The starting design is a 75-residue minibinder with three helices, the first two of which lie against its target, Mini-ribonuclease 3 from Eubacteriales.

Starting design: MSPELREAIETARELFEALREAFAQGKVDAEEFRLYGIFIRHRFRKELRYAAHRNSPDDVREFLRALREAYDALL

Target: MLVAIGAQEARLKNPLVLAYIGDSVYDLYVRTVLVKKSRQQVNALNQRASNVVNARAQAQAVAMLEECLTEEERDIVRRGRNAHPGTVAKNMSVADYKRATGLEALIGYHYLAGNYERLEELMQKIIEKFGV

Predicted complex (target, then binder):
Amino acid sequence: MLVAIGAQEARLKNPLVLAYIGDSVYDLYVRTVLVKKSRQQVNALNQRASNVVNARAQAQAVAMLEECLTEEERDIVRRGRNAHPGTVAKNMSVADYKRATGLEALIGYHYLAGNYERLEELMQKIIEKFGV
Amino acid sequence: MSPELREAIETARELFEALREAFAQGKVDAEEFRLYGIFIRHRFRKELRYAAHRNSPDDVREFLRALREAYDALL
């Protein structure tokens, strides 16, 4: 694992930067779980991963997590969701993309902060939701 | 193009257009504009990466062309 920067610095990052790193962290976690559970070929692993890493799945995941998030975590999700400039959700796909960005910002925050136990807890709930 | 790729490209177009409007209105600066444009493009390339094996090579090529065109129109 790369060296964390700590919660204070991580909190001050632009929400899109948090989502940028969180996109990769989320993806890596899902792929790691699938590889650990199976000896399937890459195409099959990719198909299963796609059911968890798409924007709609991520939007559903963050909605499911809402009740177990702290106020601080909800704020990070909100900042990630609202990071998209000038966007009013005109359709559900744009709304899903924005919600997914909120989740990715939260995941990126915990990764950069070094909050690996909390990150693991949140990711396991998502894995359980999608039956991965 | 498959329905899932058509939906994805339409969403990307709406996000690029919203970004262009925000830049024209002075709500984002040039550095933010570039960062967000790259982020949108990255996200939809990822969407394709996970969808490619269940879509024909022609649909994949069509999506990549459409995404490039949408990004170029941003500029």

On binder helix 1, T11, E14 and L15 cover target S93, V94 and Y97, while L19 and A22 meet target loop residue P85. On helix 2, F39 sits among target A19, Y20, H84, Y97 and T101. Binder H42, R43 and K46 face the target acids D23 and E104, and binder Y50 reaches target D27 and R31.

Nothing here is measured: all structures and outcomes are computed predictions. Each trial applies its swaps to the current lead, the best design so far. Target residues are labelled as such, and all others are the binder's.

## Trial 1

Q: Are L15V, A18R and R54Q tolerated without loss of affinity?

A: No, predicted affinity falls. V15 still rests on target Y97, but R18 only grazes the loop where alanine met target T87. Q54 hydrogen-bonds to target Q47 instead of target S50. F39 also loses its packing on target A19, Y97 and T101, which may explain the decline.

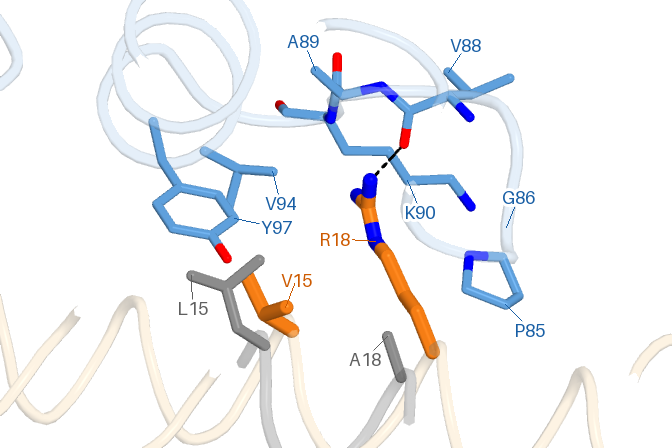
A18R and L15V near target P85, G86, K90 and Y97, with old side chains in gray, new ones in orange and target residues in blue. In every panel, a dashed line is a polar contact in that particular model; the text goes by what most predictions agree on, which may be fewer bonds.

## Trial 2

Q: Should I expect E7D, V28S and R54Q to boost binding?

A: No, expect a decline. The shorter D7 loses the hydrogen bond to target S93, S28 hardly reaches target P85, and Q54 gives up the bond to target S50. Small losses around the rim probably add up.

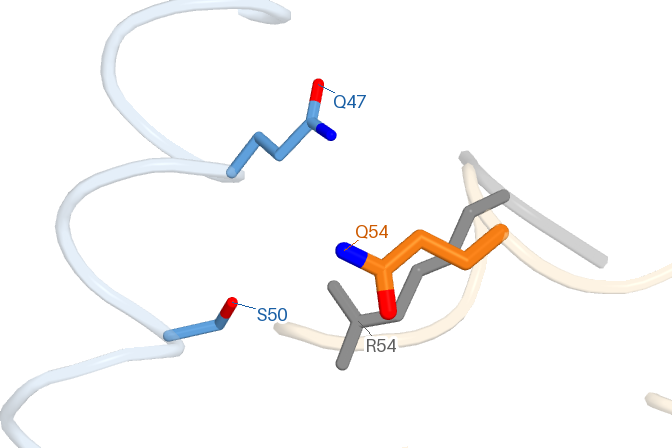
R54Q beside target Q47 and S50.

## Trial 3

Q: Can L15V, L19A and F44I be regarded as beneficial for engaging the target?

A: No, they are predicted to be detrimental. V15 and I44 keep contact with target Y97, but F39 loses it, and A19 only skims target P85. All three side chains shrink, which plausibly loosens the hydrophobic packing.

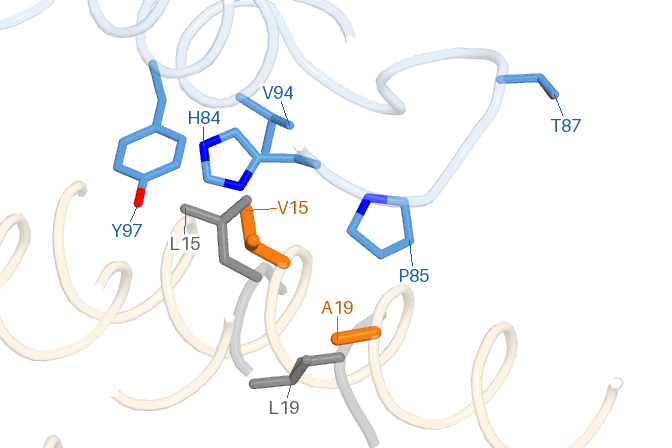
L15V and L19A with target P85, V94 and Y97.

## Trial 4

Q: Do A18D, E32D and R43K cost us anything in binding?

A: No, predicted binding improves, and all three are carried forward in the current lead. K43 drops arginine's hydrogen bond to target Q58 but keeps the packing on target Y97 and forms salt bridges to both target E104 and D23. D18 rests on target G86 rather than T87, and D32 brushes target N14. A positive charge shared between two acids is an attractive explanation, though no swap is tested alone.

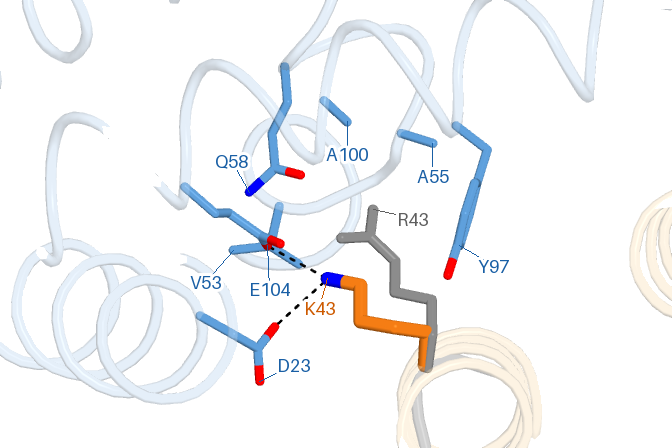
R43K among target D23, Q58, Y97 and E104.

## Trial 5

Q: Could you help me understand how Y36F, F39V and H53Y affect recognition of the target?

A: Predicted recognition suffers. F36 keeps its contacts with target L16 and P85, and Y53 lies on target N43 and N46 instead of Q47. The likelier problem is V39, which is too small to span target L16, A19, Y20 and Y97 as the ring did. H42 also loses its hydrogen bond to target D23.

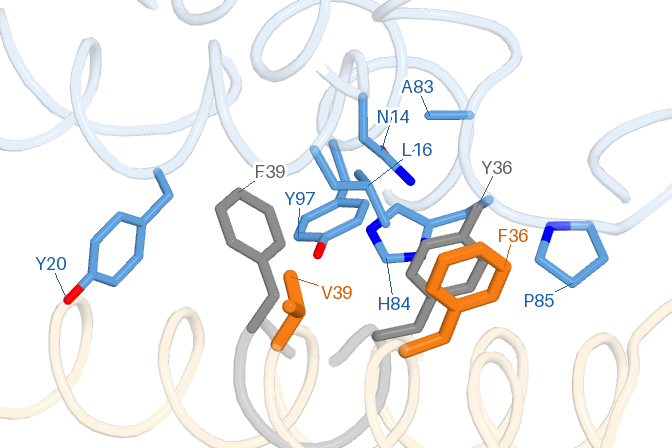
F39V and Y36F near target L16, Y20, H84 and P85.

## Trial 6

Q: Is the variant with D18E, L19G and H42E a stronger binder than the current lead?

A: No, it is predicted to be about equivalent, so the lead stays. The longer E18 gains a salt bridge to target K98, while G19 loses most of the contact with target P85 and E42 lacks the bond to target D23. Gains and losses may cancel.

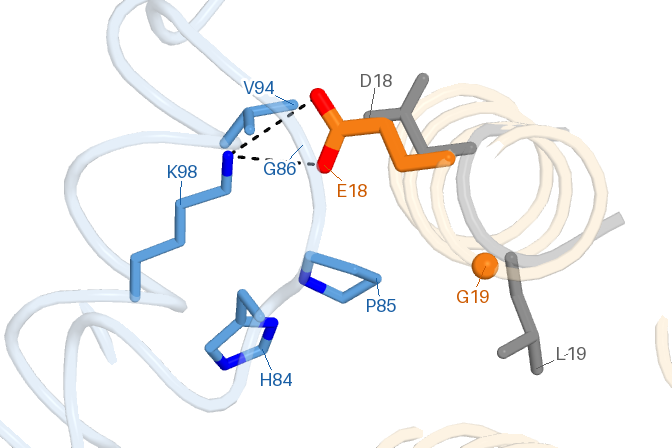
D18E and L19G with target P85, G86 and K98.

## Trial 7

Q: Are D18Y, F39E and Y50R tolerated without loss of affinity?

A: No, predicted affinity drops sharply. Y18 gains hydrogen bonds to the target's loop backbone, but E39 trades broad packing for hydrogen bonds to target H84 and Y97. R50 pairs with target D23, abandoning the bonds to target D27 and R31. New polar contacts seem a poor exchange for two well-seated rings.

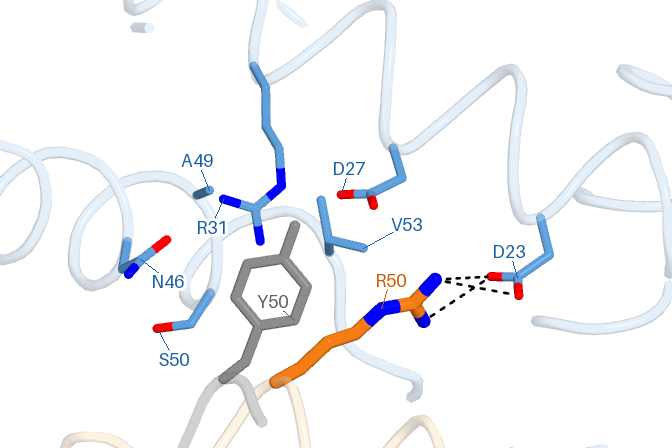
Y50R near target D23, D27, R31 and V53.

## Trial 8

Q: Should I expect T11V, I40P and H53P to boost binding?

A: No, expect a steep decline. V11 adds contact with target Y97, while P40 leaves target H84 and P53 leaves target Q47. These modest changes hardly explain so large a fall. Proline lacks the backbone NH that a helix needs, so P40, inside helix 2, is more suspect than P53 in a loop.

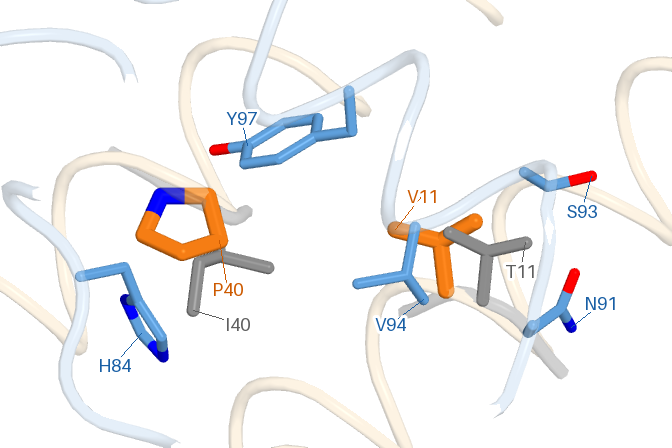
T11V and I40P with target H84, S93, V94 and Y97.

## Trial 9

Q: Can L15T, K43Y and Y50D be regarded as beneficial for engaging the target?

A: No, they are predicted to be highly detrimental. The binder cannot be placed reliably, so its new contacts are unknown. Chemistry suggests two problems: Y43 cannot replace the salt bridges to target D23 and E104, and D50 would bring a negative charge near target D27.

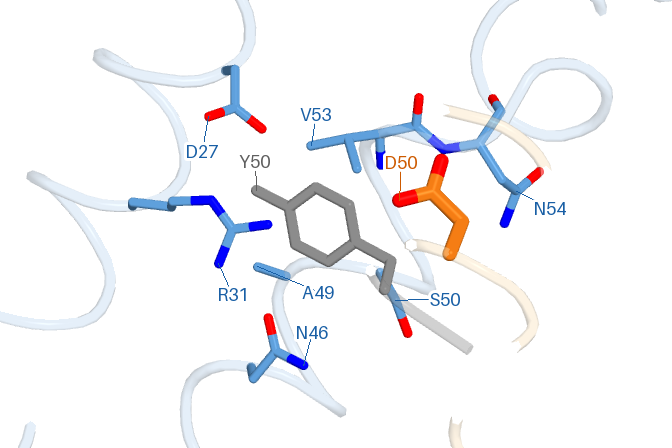
Y50D with target D27, R31, S50 and V53.

## Trial 10

Q: Do L15T, F39Y and Y50L cost us anything in binding?

A: Yes, the predicted cost is large. L50 still touches target S50 and V53 but cannot hydrogen-bond to target D27 and R31. Y39 gains a bond to target E104 while leaving target L16, A19 and Y97, and T15 loses target H84. The damage may be spread over all three sites.

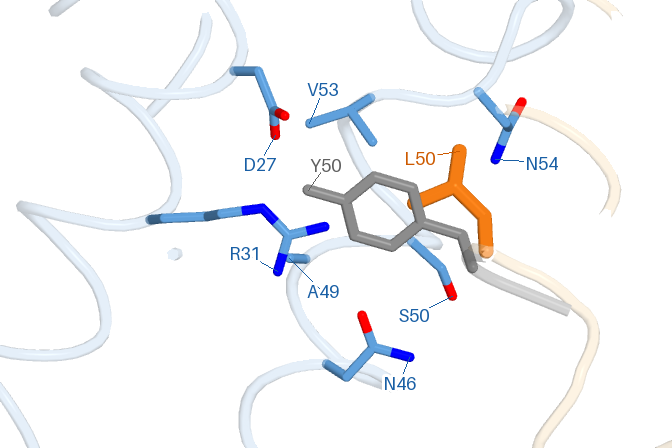
Y50L near target D27, R31, S50, V53 and N54.

## Trial 11

Q: I wonder what T11N, Y50Q and H53N do to recognition of the target?

A: Modelled recognition suffers. N11 adds a hydrogen bond to target N91, but Q50 retains only target S50 from tyrosine's broad footprint, and N53 leaves target Q47. Although glutamine can form hydrogen bonds, it does not reproduce those of the tyrosine.

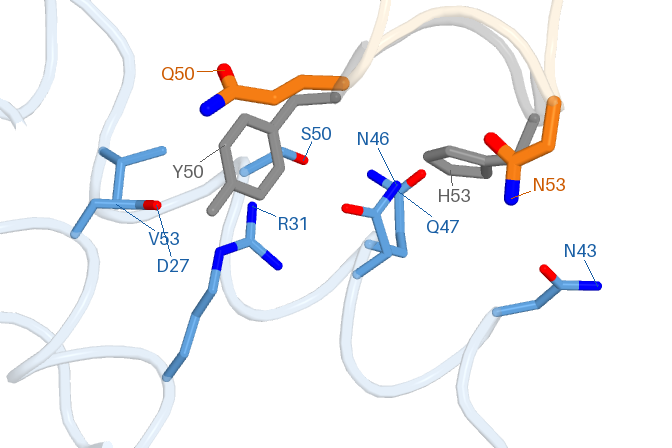
Y50Q and H53N with target D27, R31, N43, Q47 and S50.

## Trial 12

Q: Is the variant with T11N, E14I and K43D a stronger binder than the current lead?

A: No, it is predicted to be much weaker. N11 packs as threonine did, but I14 loses the hydrogen bonds to target N91 and the backbone of target K90. D43 bonds to target Y97 yet forfeits the salt bridges to target D23 and E104, which probably repel it.

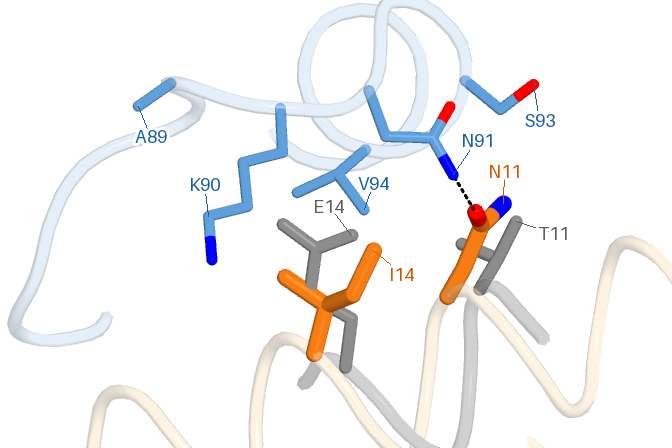
E14I and T11N beside target K90, N91, S93 and V94.

## Trial 13

Q: Are D18A, F44Y and H53G tolerated without loss of affinity?

A: No, computed affinity falls a long way. A18 returns from target G86 to T87, Y44 stays on target Y97, and G53 loses target Q47. Elsewhere, E14 loses its bond to target K90 and L19 slips off target P85. The contacts do not clearly account for the size of the loss.

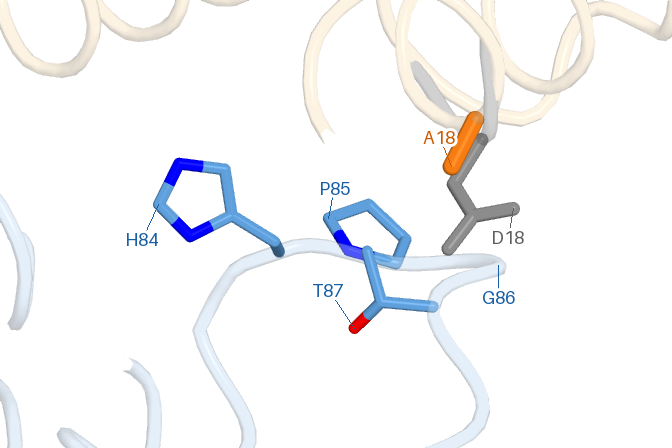
D18A beside target P85, G86 and T87.

## Trial 14

Q: Should I expect D18Y, K46M and Y50I to boost binding?

A: No, expect a large decline. The modelled complex is too uncertain to read contacts from. Still, neutral M46 cannot keep lysine's salt bridge to target D23, and I50 has no hydroxyl to offer target D27 and R31, so helix 2 may lose its grip.

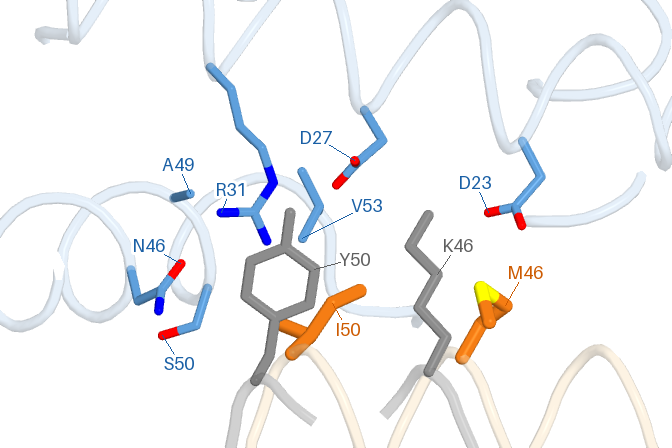
Y50I and K46M with target D23, D27, R31 and V53.

## Trial 15

Q: Can E14Y, R49L and Y50I be regarded as beneficial for engaging the target?

A: No, they are strongly detrimental in the prediction. Position 49 only brushes target N46 either way. Y14 packs against target K90 and V94, and I50 against target S50 and V53, but both lose their predecessors' hydrogen bonds. Packing alone appears insufficient at one or both sites.

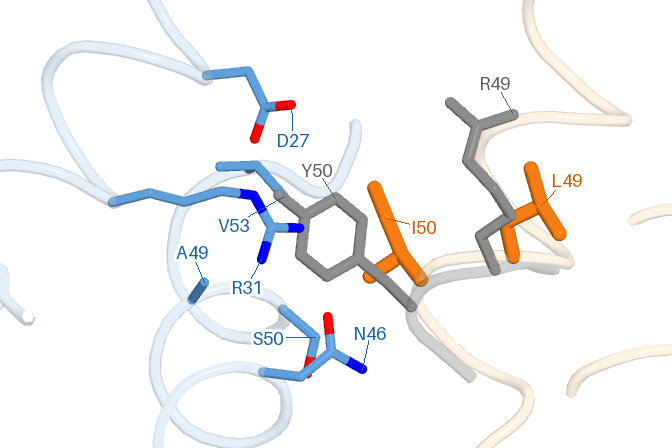
Y50I and R49L near target D27, R31, N46, S50 and V53.

## Trial 16

Q: Do T11I, L15S and Y50F cost us anything in binding?

A: Yes, predicted binding is far weaker. I11 adds contact with target Y97, but small, polar S15 loses target H84 and Y97. F50 keeps a ring on target S50 and V53 without the hydrogen bonds to target D27 and R31. That hints at the hydroxyl's value, though S15 may share the blame.

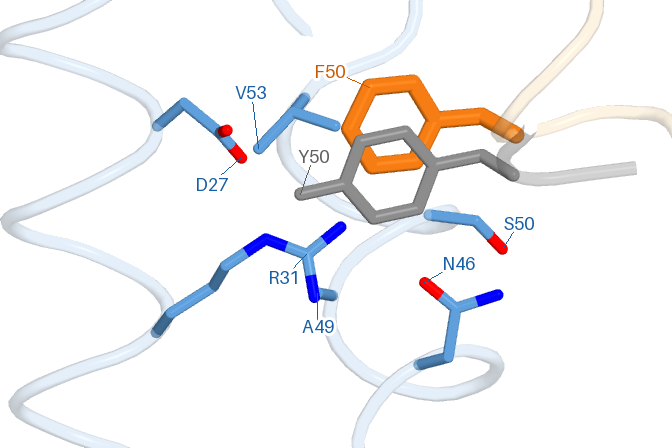
Y50F beside target D27, R31, S50 and V53.

## Trial 17

Q: Could you explain how L19Y, H42Y and R49H affect recognition of the target?

A: Predicted recognition suffers badly. Y19 still meets target P85, Y42 still bonds to target D23, and H49 gains a hydrogen bond to target N46, so these contacts do not explain the result. F39 leaves target Y97 and I40 leaves target H84, perhaps because the bulkier rings shift the fit.

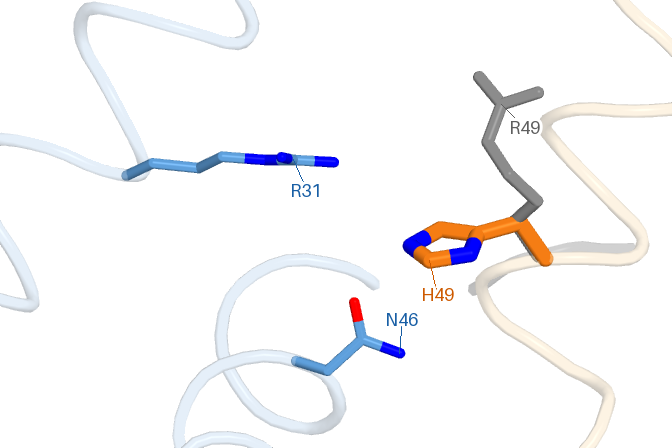
R49H with target R31 and N46.

## Trial 18

Q: Is the variant with R6Q, H53P and R61A a stronger binder than the current lead?

A: Yes, it is predicted to be stronger, and all three swaps are kept. Positions 6 and 61 have no lasting target contact before or after. P53 leaves target Q47 and only grazes target N43 and N46. Nearby, R54 gains a hydrogen bond to target Q47 and the Y50 backbone gains one to target N46, while F39 trades target Y97 for H84. Proline may set the loop favorably, but its effect cannot be separated from the removal of two arginines.

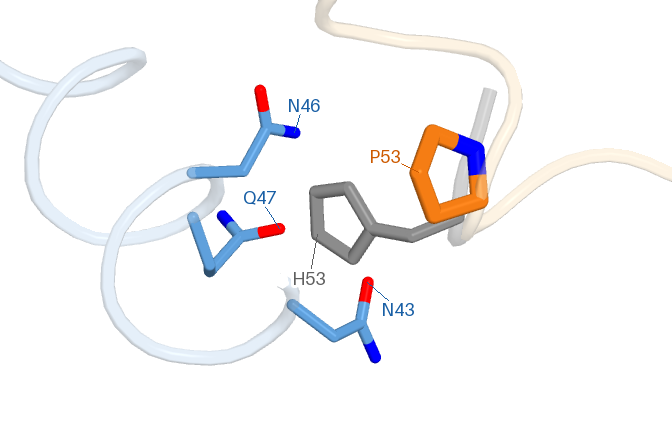
H53P near target N43, N46 and Q47.

## The final design

The design from trial 18 is the overall best and is predicted to bind far better than the start. It carries R6Q, A18D, E32D, R43K, H53P and R61A.

Final design: MSPELQEAIETARELFEDLREAFAQGKVDAEDFRLYGIFIRHKFRKELRYAAPRNSPDDVAEFLRALREAYDALL

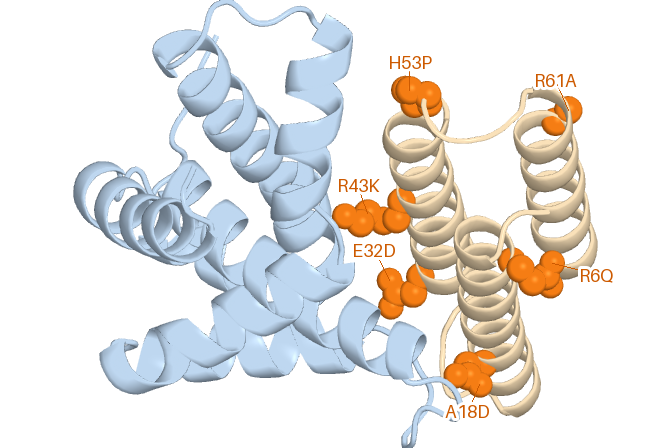
The whole final complex, with the target in pale blue, the binder in pale orange and side chains that differ from the start as orange spheres.

## What this target wants

Because swaps always come in groups, each preference is an inference. On helix 2, the predictions favor tyrosine at 50, which combines packing around target S50 and V53 with hydrogen bonds to target D27 and R31. Every variant replacing it fares worse. They also favor phenylalanine at 39 for the hydrophobic patch at target L16, A19 and Y20, and lysines at 43 and 46 for the acidic surface of target D23, D27 and E104.

On helix 1, they favor glutamate at 14 to hydrogen-bond with target K90 and N91, and leucine at 15 against target Y97. Proline is compatible with the loop at 53, next to an R54 that bonds to target Q47 and S50.

The predictions argue against shrinking L15, removing the positive charges at 43 and 46, putting proline inside helix 2, and giving up the packing of F39 or Y50 for a new polar contact.